# Editing a minibinder against a RidA family protein

The target, a RidA family protein: MMAGKVVRSHAIEEAHAHPEMIRSGAFSPAVKAGPFLYVSGCIAGDVSKDMTGQAKEEFEFIKVVLGEAGFELADVVKLQAFLTDTADYPAYSKVRKNYFPDEPPASTAVITKLLVPGALLEIDVVAYREDA

The starting minibinder: MTEEEAIREFERDEAELEERYKKMNPEQRAKVDRALKGYLDEIEDHGANVDIPPLDTIKDPNLRALAKMMQALLMIIAIRKRKQ

This is the structural model for those sequences.
């Protein structure tokens, strides 16, 4: 498999919940590998929000990352969601459906502990474009 | 399943949830209230196209009782939509 190309930009740094971690090179926001884009798991910057608020922030950030790499939400083929509480699943599902109103990506959702206190949701995605 | 059968199922599930709710502490009630609001909001936006996790994967019995009631409600909505 060819080595991926890290996606970085000022726009990604400004939108990220932890811009200093992006600047330090602690992890890649996304890696493009041929026609695929692998987006790192993201959490909301404001974890005091309810699930609706956190999910909206995360999908909006994902849109920024996709856009900087020449992709869009319609190109997402796989989504993984990590939730902390089953009680928040319906609110997450509603927001997800609003961001993917047509054919949704392949999806996995699990309940687990997250590393950031207050985070209700973490999302990562894989996008695909034949001409990327 | 007929609409009448789905309504009876919903009423049974609603009664069980109500009995559970009376016994819940405030934290348990807050979780159920949050999940219920989420389901109703999703129905408002998407009608019967609402994802409910398989009941056997929901470990919290109060949230499972709520999900069961919501399945019955979604069945009623779907039956009525087919009738136009």
């Amino acid at each position: 498999m060819m080595a991926g190309k890290v996606v970085r930009s000022h726009a990604i740094e400004e939108a990220h919940a932890h811009p200093e971690m992006i600047r330090s090179g602690a992890f890649s926001p996304a890696v493009k590998a041929g026609p695929f884009l692998y987006v790192s798991g993201c959490i909301a910057g404001d974890v005091s929000k309810d699930m609706t608020g956190q999910a909206k922030e995360e999908f909006e950030f994902i849109k920024v990352v996709l856009g900087e790499a020449g992709f869009e939400l319609a190109d997402v083929v796989k989504l993984q969601a990590f939730l902390t509480d089953t009680a928040d699943y319906p609110a997450y599902s509603k927001v997800r459906k609003n961001y993917f109103p047509d054919e949704p990506p392949a999806s996995t959702a699990v309940i687990t502990k997250l590393l950031v206190p207050g985070a209700l949701l973490e999302i990562d995605v894989v996008a695909y474009r034949e001409d990327a | 399943m007929t609409e009448e059968e789905a309504i009876r199922e919903f009423e049974r599930d609603e009664a069980e949830l109500e009995e559970r709710y009376k016994k819940m502490n405030p934290e348990q009630r807050a979780k159920v209230d949050r999940a219920l609001k989420g389901y109703l909001d999703e129905i408002e936006d998407h009608g019967a196209n609402v994802d409910i996790p398989p009941l056997d994967t929901i470990k919290d019995p109060n949230l499972r009782a709520l999900a069961k009631m919501m399945q019955a409600l979604l069945m009623i909505i779907a039956i009525r939509k087919r009738k136009q």

The site runs from the target's loop residue Asp85 through a helical stretch ending at Asn98. One end is acidic (Asp85, Asp88), the middle offers surface to pack against (Ala87, Tyr89, Pro90), and the other end is basic (Lys94, Arg96, Lys97). The binder meets it with its second helix, the following loop and Leu63 of its third helix. The binder is 84 residues long, so every residue named here from 85 upward is the target's, and the rest are the binder's. All structures and binding effects come from computation, not experiment.

1. Asp45Ile/Asp51Ala is predicted to impair binding severely. In the starting design, Asp45 forms a salt bridge with the target's Lys94, while Asp51 pairs with Arg96 and Lys97 and rests against Tyr89. The mutant cannot be placed reliably on the target. Losing negative charge opposite the basic end is a plausible cause, though the edits cannot be judged separately.

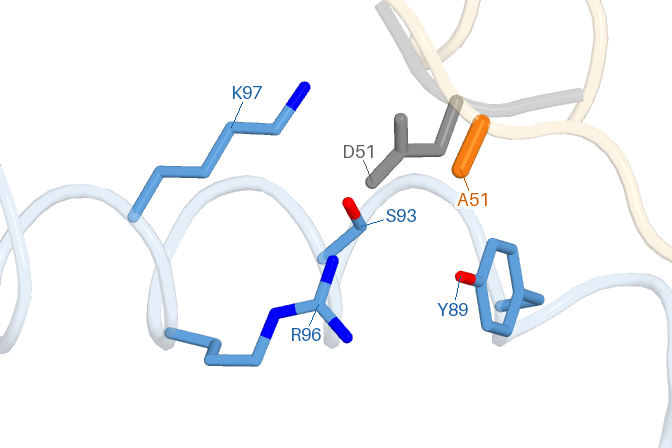
Asp51Ala, with the old side chain in gray, the new one in orange, and the target's Tyr89, Ser93, Arg96 and Lys97 in blue. The close-ups each come from a single predicted structure, whose polar contacts are dashed; the discussion ignores those that don't recur across predictions.

2. The next change is Asp13Asn/Glu42Gln, and the computed verdict is roughly neutral. Position 13, in the first helix, has no lasting contact with the target in either form. Gln42 gives up the glutamate's salt bridge to Lys97 and hydrogen bond to Ser93, but bonds to the backbone of Pro90. The binder's Asn49 and Asp51 pick up hydrogen bonds to Lys97 and Ser93 respectively, which may compensate. The starting design remains the running best.

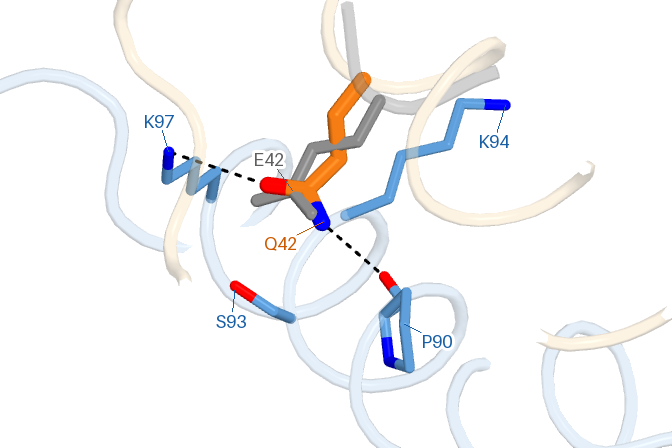
Glu42Gln beside the target's Pro90, Ser93, Lys94 and Lys97.

3. For Glu42Phe, the predicted effect on binding is favorable. The glutamate's polar contacts give way to a ring lying against the target's Ser93, Lys94 and Lys97. Lysine has a long hydrocarbon stem beneath its charged tip, and covering those stems may be worth more here than pairing charges. Nearby, the binder's Asp51 loses its salt bridge to Lys97 and gains a hydrogen bond to Tyr89. This mutant becomes the running best.

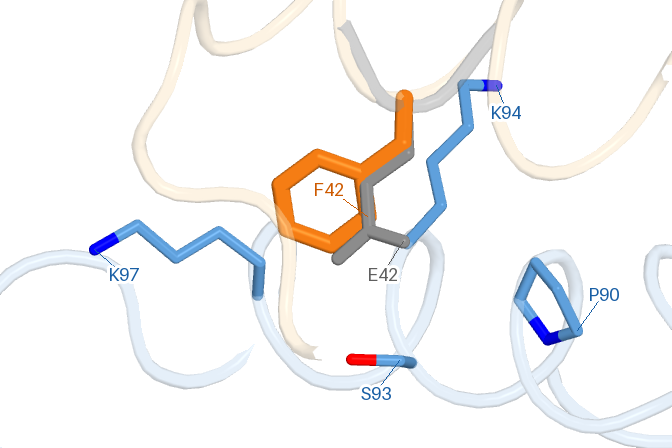
Glu42Phe with the target's Pro90, Ser93, Lys94 and Lys97.

4. Predicted affinity for Asp45Glu/His46Phe goes up. Glu45 keeps the salt bridge to the target's Lys94, now with a longer reach. Phe46 loses the histidine's hydrogen bond to Asn98 but extends its packing from Lys97 to Lys94 and Asn98. Broader packing may explain the gain, although this mutant alone cannot divide the credit. Both edits are carried forward.

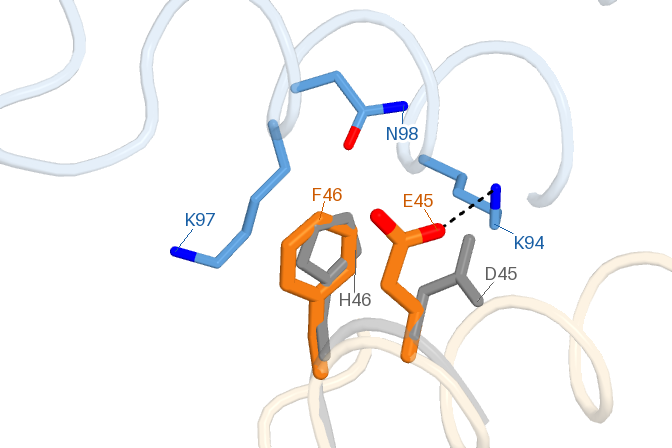
Asp45Glu/His46Phe opposite the target's Lys94, Lys97 and Asn98.

5. With Tyr39Ile, the modelled binding outlook is strongly negative. Tyr39 sits against the target's Pro90, and no dependable bound arrangement emerges with isoleucine. Aromatic rings often stack well on proline, and a shorter, branched side chain may be unable to supply that flat face. Tyr39 stays.

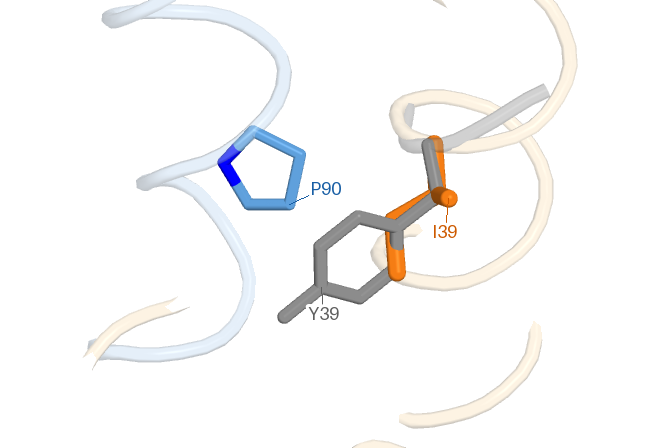
Tyr39Ile next to the target's Pro90.

6. Lys31Arg/Asn49Asp is expected to improve binding. Arg31 keeps the lysine's salt bridge to the target's Asp85 and its contact with Ala87. In the loop, where Asn49 has no consistent partner, Asp49 forms a salt bridge with Lys97. Glu45 also gains a hydrogen bond to Asn98, while Phe46 now touches only Lys97. The new charge pair is an appealing explanation, but arginine may contribute too. Both edits join the running best.

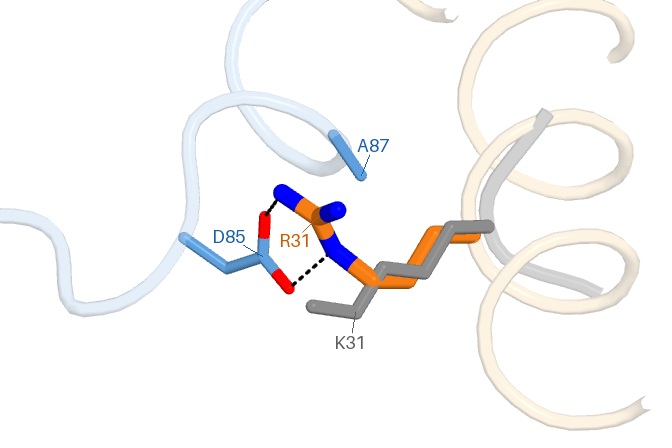
Lys31Arg with the target's Asp85 and Ala87.

7. The change is Pro53Ile/Leu63Tyr, and the computed verdict is strongly destabilizing for binding. In the running best, Pro53 rests on the target's Tyr89, and Leu63 on Thr86 and Ala87. The mutant's placement is too uncertain to read contacts from. Removing proline could loosen the loop, or tyrosine could crowd the space leucine fills. Neither edit is kept.

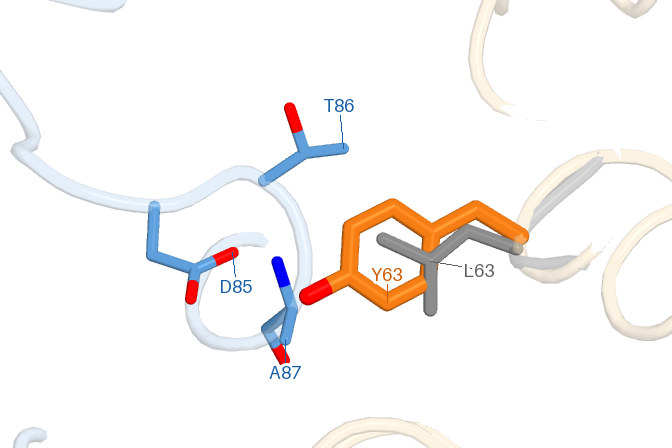
Leu63Tyr, overlaid on the earlier design's pose, near the target's Asp85, Thr86 and Ala87.

8. For Glu45His, the binding prediction is very unfavorable. Histidine still touches the target's Lys94, but loses the salt bridge to it and the hydrogen bond to Asn98. The binder's Asp49 also lets go of Lys97. Phe46 regains some packing, apparently too little to replace an acid among these lysines. Glu45 stays.

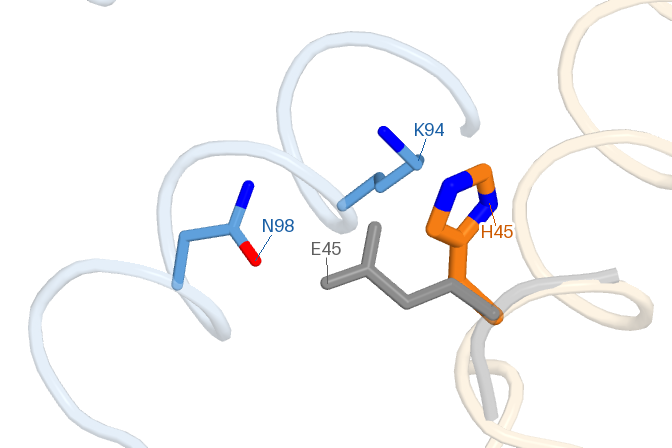
Glu45His beside the target's Lys94 and Asn98.

9. Predicted affinity for Leu63Ala goes down. Leucine covers the target's Thr86 and Ala87, whereas alanine only grazes Thr86. A new hydrogen bond from the binder's Arg31 to Thr86 does not seem to repay the lost nonpolar contact, and leucine is retained.

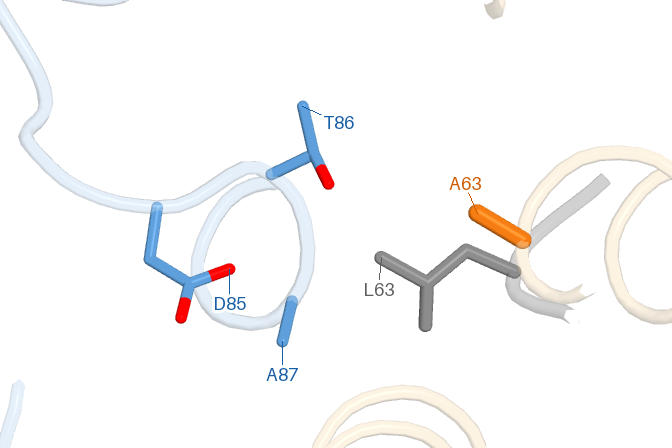
Leu63Ala with the target's Asp85, Thr86 and Ala87.

10. With Glu45Ile/Phe46Asp, the computed outlook is much poorer. Ile45 lies against the target's Lys94 but cannot make the glutamate's salt bridge or hydrogen bond. Asp46 loses the ring's contact with Lys97 and finds no stable partner, and the bridge from Asp49 to Lys97 disappears. The binder's net charge is unchanged, which suggests that the exact position of an acid matters. The running best stands.

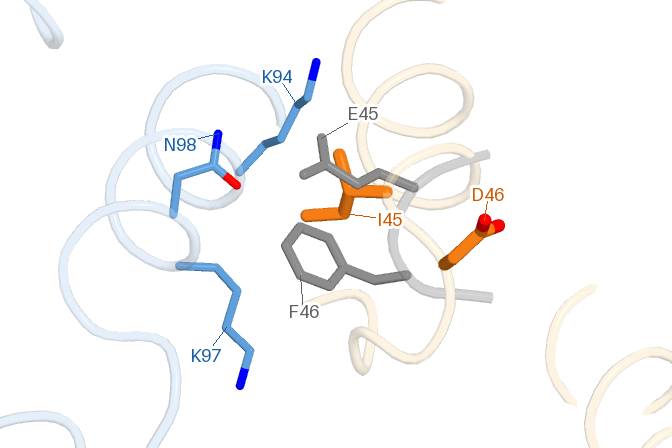
Glu45Ile/Phe46Asp opposite the target's Lys94, Lys97 and Asn98.

11. Arg31His/Ala35Leu is predicted to weaken binding greatly. Before the edits, Arg31 pairs with the target's Asp85, and both positions touch Ala87; afterward there is no trustworthy model of the complex. Histidine is shorter than arginine and mostly uncharged, while leucine may be too large for alanine's place. Either could be responsible, and both are dropped.

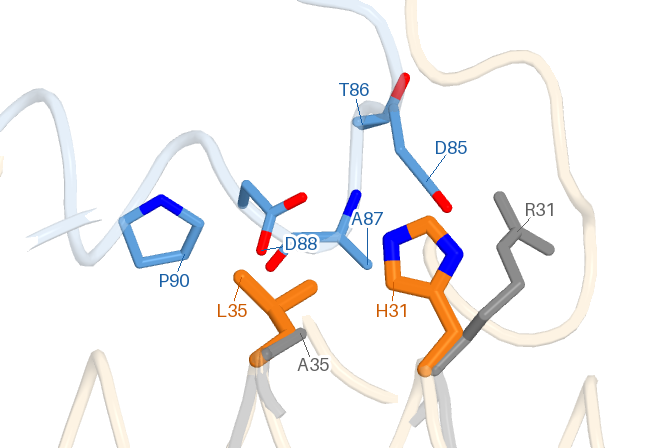
Arg31His/Ala35Leu, overlaid on the earlier design's pose, with the target's Asp85, Thr86, Ala87, Asp88 and Pro90.

12. The change is Arg31Ala/Leu63Pro, and the modelled verdict is a large loss of binding. The edits replace the side chains that hold the target's Asp85, Thr86 and Ala87, and the mutant has no clear way of docking. Besides the missing charge, proline could distort the binder's third helix, since it cannot donate a backbone hydrogen bond. Neither edit goes forward.

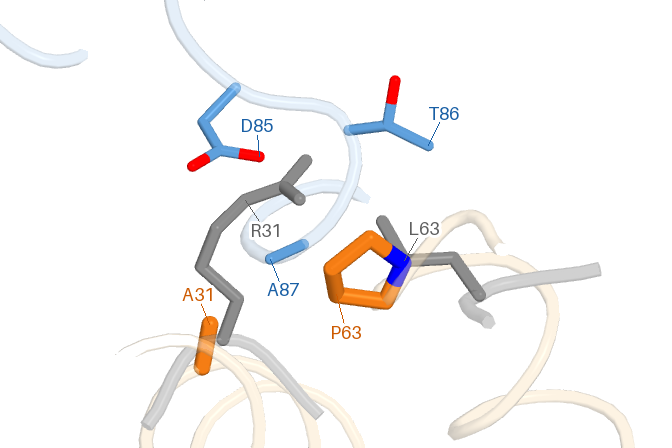
Arg31Ala/Leu63Pro, overlaid on the earlier design's pose, near the target's Asp85, Thr86 and Ala87.

13. For Arg31Leu/Phe46Tyr, the predicted effect is strongly unfavorable. Leucine cannot reproduce arginine's salt bridge to the target's Asp85, and tyrosine adds a hydroxyl to the ring that leans on Lys97. The lost charge looks like the bigger disturbance, but without a reliable bound structure or separate edits, that remains a guess. The running best is unchanged.

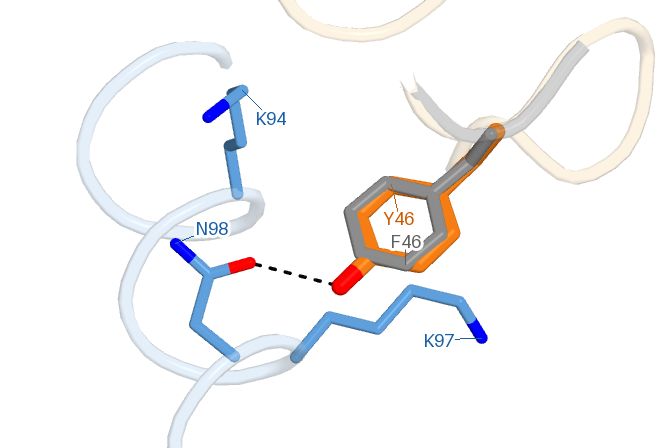
Phe46Tyr beside the target's Lys94, Lys97 and Asn98.

14. Predicted affinity for Phe46His goes down. The restored histidine keeps the contact with the target's Lys97, adds packing against Lys94 and Asn98, and hydrogen bonds to Asn98 and the backbone of Lys94. Only the packing of Glu45 on Lys94 is lost, so the contacts do not readily explain the result. One possibility is the cost of stripping water from a polar ring. Phe46 stays.

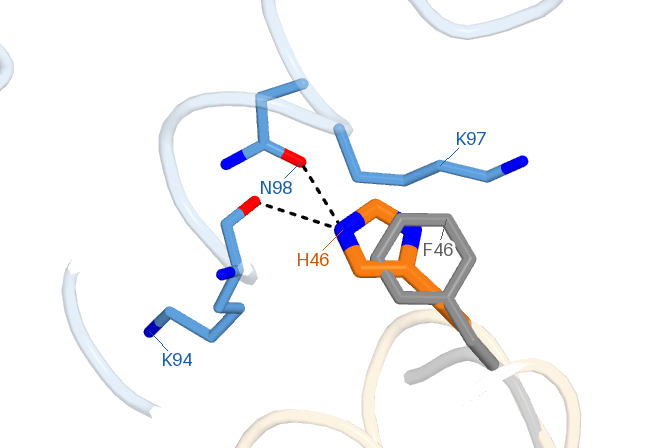
Phe46His with the target's Lys94, Lys97 and Asn98.

15. With Phe42Glu/Phe46His, the expected binding outlook is sharply negative. Polar contacts return: Glu42 bonds to the target's Ser93 and pairs with Lys97, and His46 bonds to Asn98. The binder's loop gains contacts with Lys97, while Asp51 leaves Tyr89. The decline is larger than for Phe46His alone, supporting the value of Phe42 seen in mutant 3. Both phenylalanines are retained.

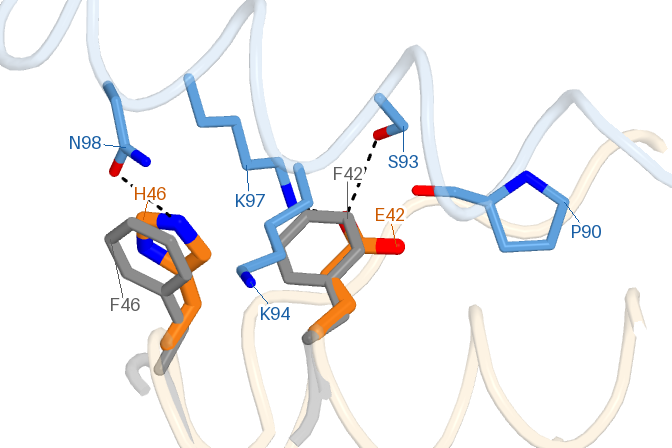
Phe42Glu/Phe46His opposite the target's Pro90, Ser93, Lys94, Lys97 and Asn98.

16. Arg31Tyr/Asp49Ser is predicted to impair binding heavily. Tyr31 still reaches the target's Asp85 and Ala87, but a hydrogen bond replaces the salt bridge. Ser49 merely brushes Lys97, the aspartate's charge partner. Hydrogen bonds from Glu45 to Asn98 and from Asp51 to Ser93 also vanish, though Phe46 packs more widely. Neutral polar groups seem to be poor substitutes for charge in at least one of these positions, and the edits are discarded.

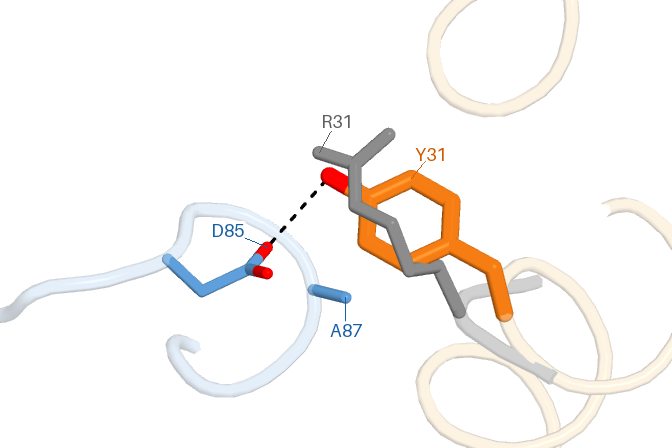
Arg31Tyr next to the target's Asp85 and Ala87.

The best design overall is mutant 6, which carries Lys31Arg/Glu42Phe/Asp45Glu/His46Phe/Asn49Asp. It is predicted to bind far better than the starting design, and its interface is modelled with confidence.

Its sequence: MTEEEAIREFERDEAELEERYKKMNPEQRARVDRALKGYLDFIEEFGADVDIPPLDTIKDPNLRALAKMMQALLMIIAIRKRKQ

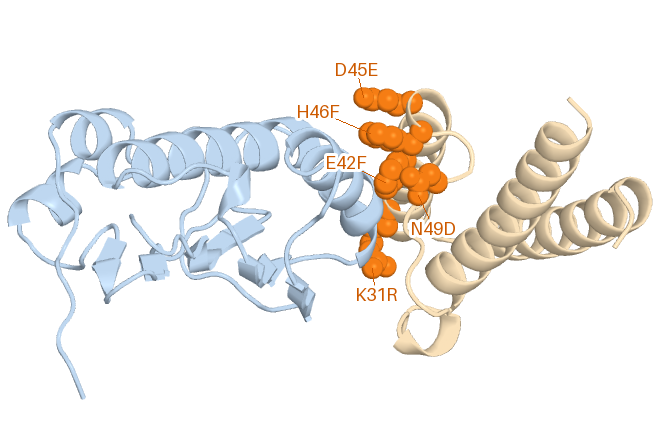
The final complex, with the target in pale blue, the binder in pale orange, and side chains that differ from the start as orange spheres.

Against this target, the predictions favor complementary charges at the ends of the site and close packing along its length. At the acidic end, the binder's Arg31 pairs with Asp85, and Arg34 with Asp85 and Asp88. At the basic end, Glu45, Asp49 and Asp51 pair with Lys94, Lys97 and Arg96 respectively. Of these, the case for an acid at 45 is the most direct. Positions 31, 49 and 51 change only alongside other edits, and Arg34 is untested, as is Asp41, which touches Lys94.

For packing, the predictions favor phenylalanine at binder positions 42 and 46 against the target's lysines, tyrosine at 39 on Pro90, and leucine at 63 over Thr86 and Ala87. Paired edits give weaker support for keeping the small Ala35 and the rigid Pro53. The changes to avoid, by these predictions, are neutralizing the charged positions, trimming the side chains at 39 or 63, and trading the phenylalanines for polar residues, even when the trade offers a new hydrogen bond or salt bridge.